The target was pyrophosphatase PpaX.

Target sequence: MSDLRLVIFDVDGTLVDSQAEIVAAMTAAFAAEALVLPDRQRLLSIVGLSLDVAMARLCPDEPPDRHPRLVQAYKDAYMDLRGADGKGELSPLYPGARAALDALAGQDNTLLAVATGKSRRGLDKILERHGLRGMFHSEQVADDHPSKPNPSMILTALNETGTDARAAVMIGDTTFDMDMGRAAGVRTIGVAWGYHDADSLRPDLLIDDFADLLPAIDQLTGSRP

Starting minibinder: GFTKEQREEIFAIVVEILKNRFVRKVKEKKEEKGEDLSKEELKEIKEDTIRLIKKAARDLGLN

Folding the sequences together gives this model.
Amino acid sequence: MSDLRLVIFDVDGTLVDSQAEIVAAMTAAFAAEALVLPDRQRLLSIVGLSLDVAMARLCPDEPPDRHPRLVQAYKDAYMDLRGADGKGELSPLYPGARAALDALAGQDNTLLAVATGKSRRGLDKILERHGLRGMFHSEQVADDHPSKPNPSMILTALNETGTDARAAVMIGDTTFDMDMGRAAGVRTIGVAWGYHDADSLRPDLLIDDFADLLPAIDQLTGSRP
Amino acid sequence: GFTKEQREEIFAIVVEILKNRFVRKVKEKKEEKGEDLSKEELKEIKEDTIRLIKKAARDLGLN
Repeated sequence: MSDLRLVIFDVDGTLVDSQAEIVAAMTAAFAAEALVLPDRQRLLSIVGLSLDVAMARLCPDEPPDRHPRLVQAYKDAYMDLRGADGKGELSPLYPGARAALDALAGQDNTLLAVATGKSRRGLDKILERHGLRGMFHSEQVADDHPSKPNPSMILTALNETGTDARAAVMIGDTTFDMDMGRAAGVRTIGVAWGYHDADSLRPDLLIDDFADLLPAIDQLTGSRP
Repeated sequence: GFTKEQREEIFAIVVEILKNRFVRKVKEKKEEKGEDLSKEELKEIKEDTIRLIKKAARDLGLN
């Protein structure tokens, strides 16, 4: 019997292309607060952080009481967006993500997890939207943890699955994901298609296509007899 | 940076958000008041929504 391994995924920028949805909600929130919208690079640089940390980084020169208002304005915008029915194209899965998840789920030695800056409600909605409910053996969300890069999400996923850190990999698109994985002592796979520059990630392995994911996991967790 | 096509896609989503926000603001104000809103109150909320739509277009480089 081969030892179980744990494959841990970020969501935004890794599994789902949520750029348009995030930027739209930020545009509405900054407009409601009469603030100038940061450029694309700045907006995407904070994806994955908790909202309070993200808004503080985006608006460091605003009074501290502005940050909670901006967080609430973003949450309101996201709720207003979620009230729109029939938008099947919002936050599509990246090409190859479903095939890779299905292949991993079919492996007897592989457990799947999520470690995401989304809230519980946000994660549940994305999983439902894409028919992925029940696929992940551990689901770690921002509500229950300090912000990335704190390793708390990964450490909890390891504990819940009884998995040794050396038998786990963290897959993500941001430096926050890579730093979180390293802080937890797990191997890291960076994806080149997400929100942070691939050159900045410094993962144990970098991939630029989901077709390369399973070989990368096998390489980092080792062969089985 | 975003392409013009991306900015137009994002803006369409923003307009949807702001229309739903308008509906929510009317509902919230009506609940606070305990009765239907006046013409002036509705106009104020409509003007706020239009202002936000115009600001979003500017912020996205579309106007």

All structures and binding effects described here were predicted by computation, not measured.

For the first mutant, E16A with R21Q in the binder's first helix, predicted affinity fell sharply relative to the starting sequence. Position 16, previously without a steady partner, now rested against the target's A84, and Q21 hydrogen-bonded to the target's D80, which the arginine had only grazed. However, the binder's I13 lost L81 and its R24 lost D76. Those losses, or removing a positive charge near an aspartate, may have outweighed the gains.

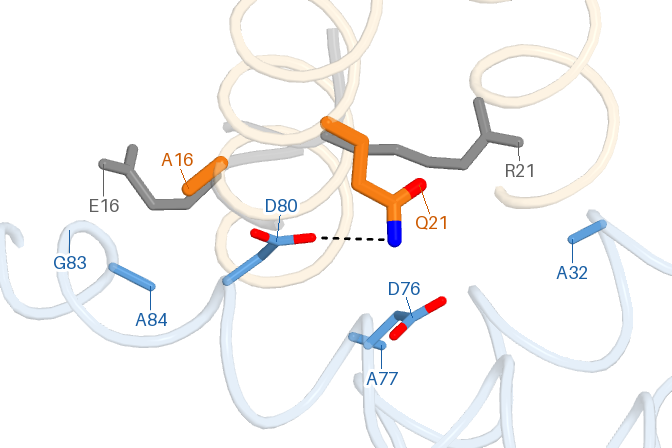
R21Q and E16A near the target's D80 and A84, with old side chains gray, new ones orange and target residues blue. Throughout, dashed lines are the polar contacts of just the one model drawn; the discussion ignores those that don't recur across predictions.

For the binder carrying L18Y, N20S and R24K, all in the first helix, modelled association was strongly disfavored relative to the parent sequence. Y18 gained a hydrogen bond to the backbone of the target's A28, and S20 kept the one to D80. But where R24 had lain against the target's D76 and formed a salt bridge with D80, lysine hardly reached D80. The binder's R21 picked up that bridge, apparently without replacing what the broad guanidinium group had offered at position 24.

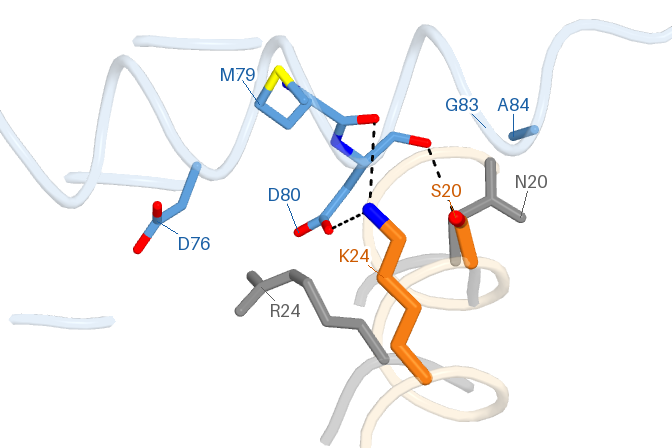
N20S and R24K beside the target's D76, D80 and A84.

According to the structural model, Q6E, E16I and V23K together increased binding. In the first helix, E6 turned a glancing contact with the target's Q19 into a hydrogen bond, and the binder's E9 settled against A20. I16 brought a hydrophobic side chain to the edge of the target's L81, A84 and K87, plausibly a better neighbor for leucine than glutamate had been. Position 23 had no steady contact before or after. The credit could not be divided, and all three swaps entered the parent sequence.

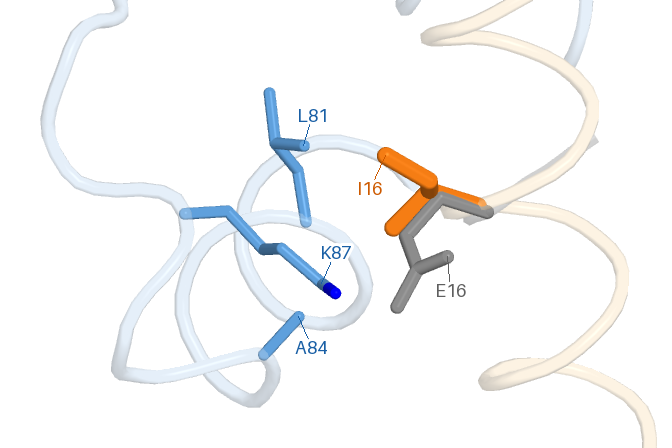
E16I beside the target's L81, A84 and K87.

With E9T and L18V, predicted affinity stayed about level, and the parent sequence was retained. The shorter threonine drew back from the target's A20, and valine gave up leucine's faint contact with A28. Both first-helix contacts therefore seemed peripheral at this stage.

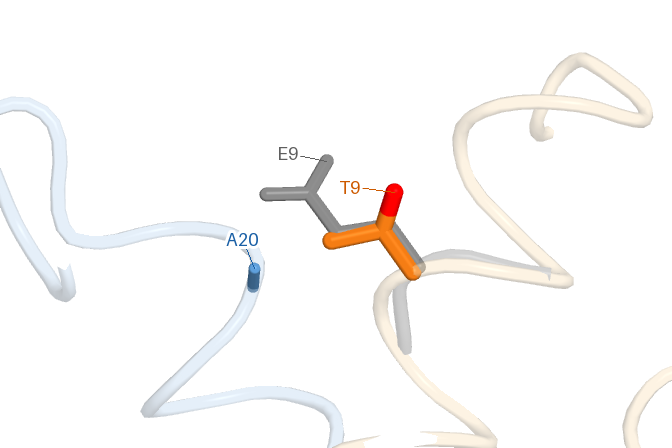
E9T next to the target's A20.

Association of the R24V, L52F, K55N mutant was predicted to be much less favorable than that of the parent sequence. Valine at 24 abandoned the target's D76 and D80. In the binder's second helix, F52 lay against the target's A32 rather than A31, while N55 lost the lysine's contact with A34 and its hydrogen bond to the L35 backbone, and only skimmed A31. The missing arginine salt bridge was again a likely cause, though not an isolated one.

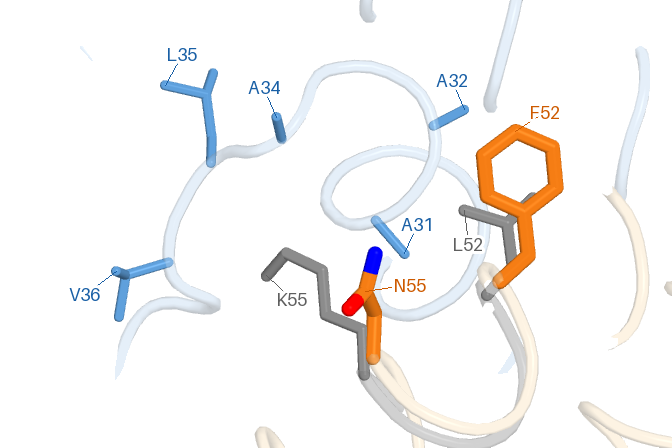
K55N and L52F near the target's A31, A32, A34 and L35.

In the model, V14A with N20G strengthened binding. Both swaps removed contacts: A14 still met the target's A24 but no longer T27, and G20 lost the hydrogen bond to the D80 backbone. In exchange, the binder's I16 closed onto the target's L81, and I17 and L18 onto A28. Smaller residues may have let the first helix seat more snugly on this alanine-rich surface. Both swaps were carried into the parent sequence.

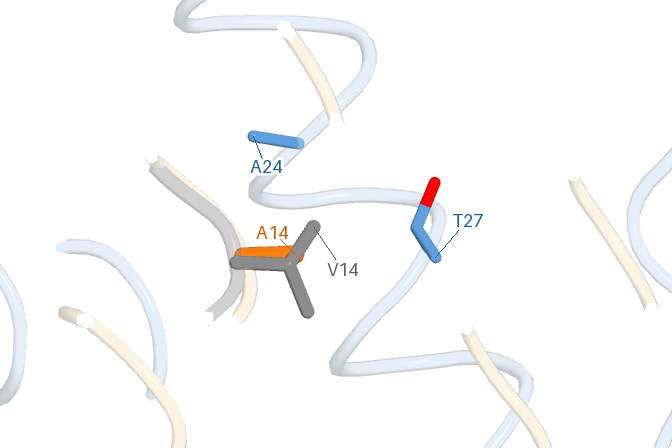
V14A facing the target's A24 and T27.

For the E6M, K55V mutant, computed affinity was essentially unchanged, so the parent sequence stood. Methionine gave up the hydrogen bond to the target's Q19. V55 kept A31 but lost A34 and the bond to the L35 backbone. Neither hydrogen bond appeared indispensable.

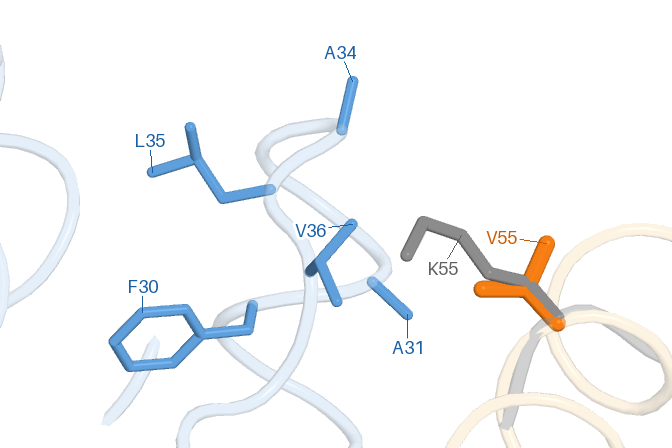
K55V near the target's A31, A34 and L35.

For the binder carrying A14E and I16V, predicted association was heavily disfavored against the parent sequence. E14 shifted from the target's A24 to T27 and A28, hydrogen-bonding to the A28 backbone, while V16 kept L81 but lost K87. Meanwhile the binder's I17 came away from A25 and A28, and L18 from A28. A long, charged side chain at 14 probably propped apart surfaces that alanine had allowed to meet.

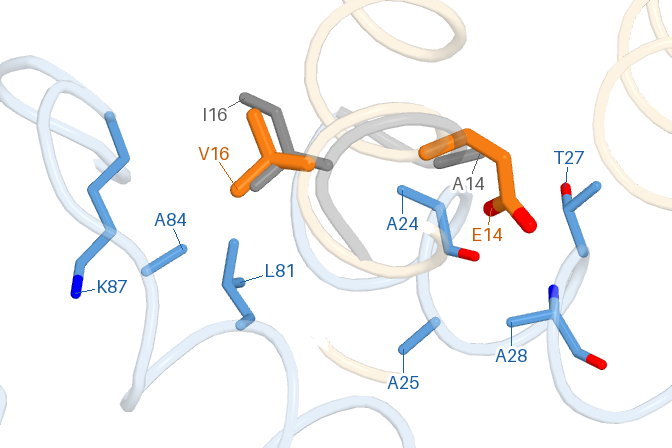
A14E and I16V with the target's A24, T27, A28, L81 and K87.

The model indicated that E6D, E9F and L60A greatly decreased binding. Aspartate, a methylene shorter than glutamate, no longer reached the target's Q19, while F9 kept A20 and added L90. In the second helix, A60 lost leucine's contact with the target's T27. Since the Q19 bond had seemed expendable, the loss of leucine or the bulk of F9 was the likelier cause.

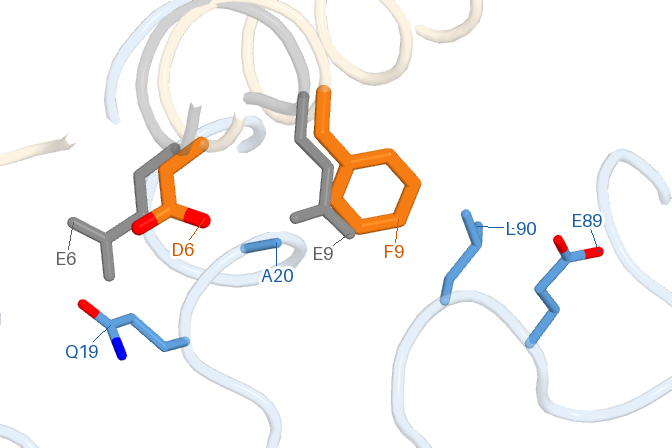
E9F and E6D near the target's Q19, A20 and L90.

With K55H and A56P, predicted affinity dropped far below that of the parent sequence. H55 retained only the target's A31, much as valine had without apparent cost. P56 pressed on T27, and the binder's D59 gained a hydrogen bond to the L37 backbone, but A14, L18 and L52 each lost a contact. Proline cannot donate a helical backbone hydrogen bond, so distortion of the second helix was a reasonable suspect.

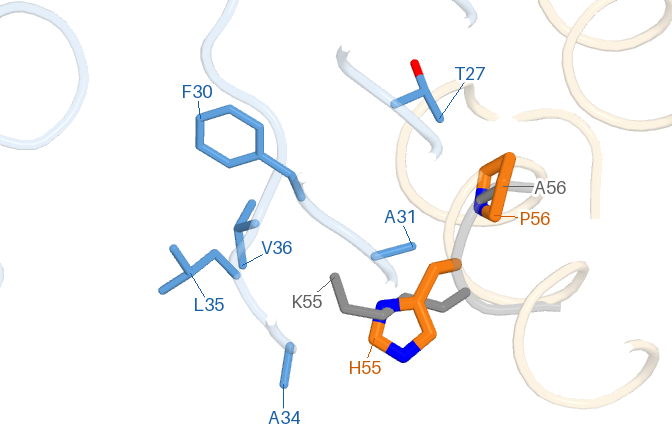
K55H and A56P near the target's T27, A31, A34 and L35.

Modelled association of the F2L, L18M, R24A mutant was far weaker than that of the parent sequence. In the binder's N-terminal loop, F2 had covered the target's Q19, V23 and R40, whereas leucine reached only R40. M18 preserved the contact with A28. In the parent sequence R24 now lay against the target's M79 and bridged both D76 and D80, and alanine surrendered nearly all of this, probably at considerable cost.

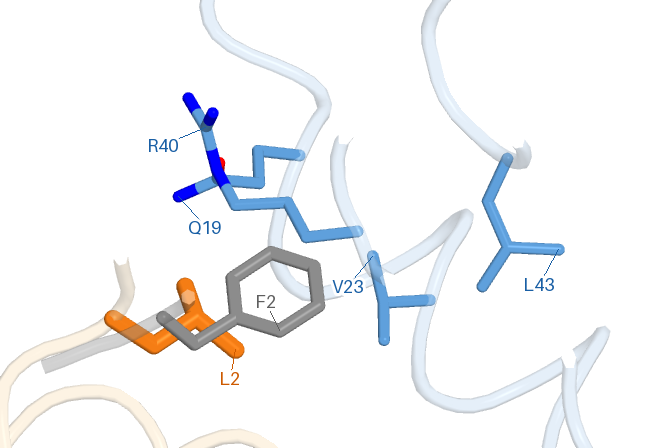
F2L beside the target's Q19, V23 and R40.

According to the model, G1N, F2E and I10W left binding about the same, and they were not kept. Position 1 remained at the fringe of the target's R40, and E2 held R40 but lost Q19 and V23. In the first helix, W10 kept the target's A20 and V23, dropped A24 and spread onto Q19 and R40. The indole thus covered much of the patch that phenylalanine had vacated, which may explain the even result.

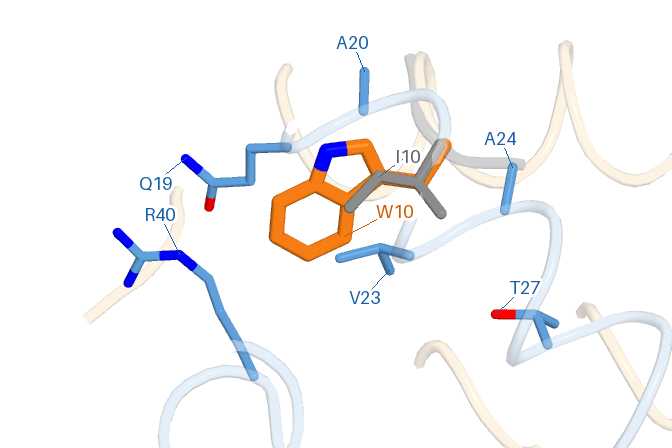
I10W among the target's Q19, A20, V23, A24 and R40.

For I13V, A14W and K55W together, predicted affinity fell steeply. V13 traded the target's L90 for E21, and W55 kept A31 and A34 without the backbone hydrogen bond. W14 moved from the target's A24 to T27 and A28, and the binder's I17 lost A25 and A28, just as with glutamate at 14. A new salt bridge from the binder's E6 to R40 did not compensate. The repeated pattern suggested that position 14 had little room.

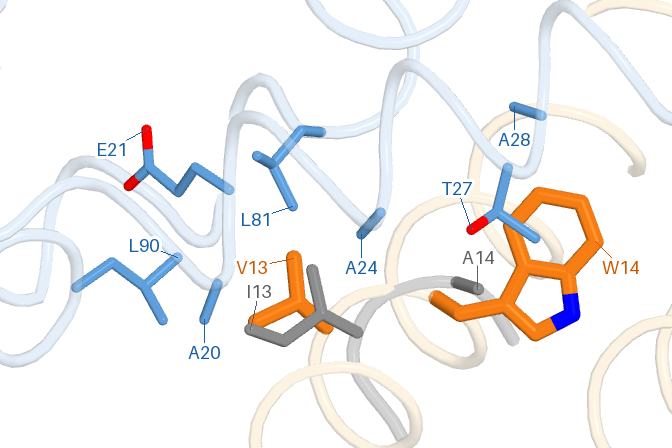
I13V and A14W near the target's E21, A24, T27, A28 and L90.

For the binder carrying E6R and R24Y, association was predicted to be disfavored relative to the parent sequence. R6 exchanged the Q19 hydrogen bond for simple contact and formed a salt bridge with the target's D17. Tyrosine, large but uncharged, lost D76 and M79 and merely brushed D80. Bulk alone seemed no substitute for arginine.

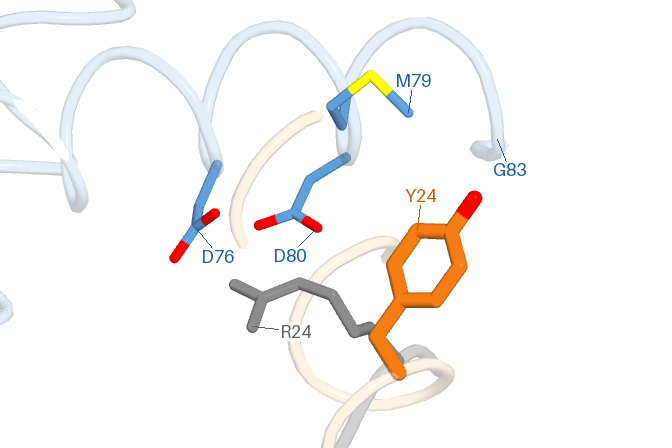
R24Y opposite the target's D76, M79 and D80.

In the calculations, F2W, G20K and A56Q reduced binding severely. The complex could not be placed reliably, so no new contacts could explain the result. All three swaps enlarged residues at or near the interface, F2 by the target's Q19, V23 and R40, G20 by D80 and A56 by T27, so crowding was one possibility.

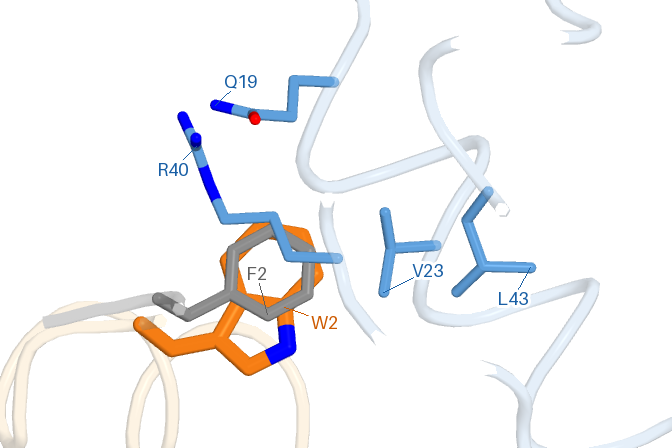
F2W with the target's Q19, V23, R40 and L43.

For the E9Q, L52M, D59T mutant, predicted affinity fell. Each new residue kept its predecessor's target partners: A20 for Q9, A31 and A32 for M52, and L37 for T59. Elsewhere the binder's I17 and L18 lost A28 and K55 lost A34, hinting at a looser fit that the local contacts did not explain.

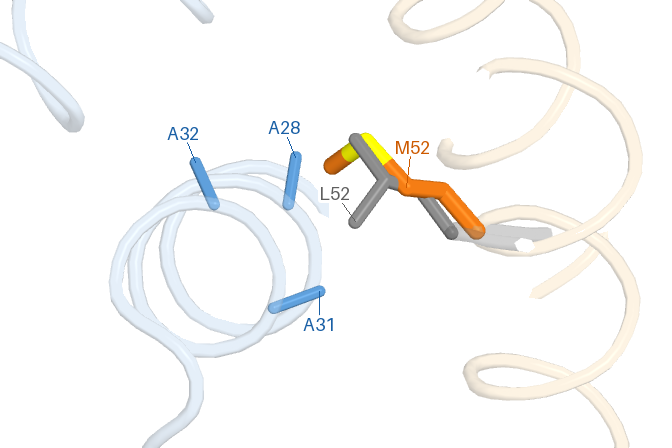
L52M against the target's A31 and A32.

The best design overall combined Q6E, V14A, E16I, N20G and V23K. It was predicted to bind far better than the starting sequence, with a confidently modelled interface.

Final sequence: GFTKEEREEIFAIAVIILKGRFKRKVKEKKEEKGEDLSKEELKEIKEDTIRLIKKAARDLGLN

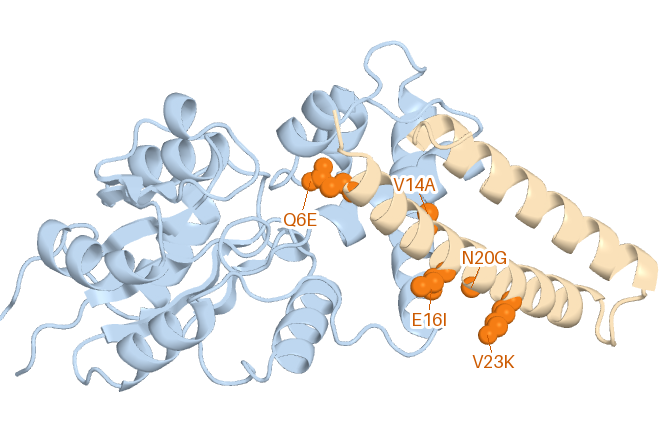
The final complex, with the target pale blue, the binder pale orange and side chains that differ from the start as orange spheres.

The predictions favored a close hydrophobic fit to the target's alanine-rich helix, from A20 to A32, and to neighboring L81 and L90. The binder's I10, I13 and I17 carried this surface, flanked by I16 and L18, with L52 and L60 from the second helix covering A31, A32 and T27. Small residues suited positions 14 and 20, and the target's Q19, V23 and R40 patch appeared to want an aromatic ring, from F2 or possibly W10. Arginine was favored at 24, facing the target's D76 and D80: every mutant lacking it fared worse, although each carried other swaps too. The hydrogen bonds from positions 6 and 55 looked negotiable. The predictions argued against bulk or charge at 14, proline in the second helix, and new contacts gained at the expense of the central packing.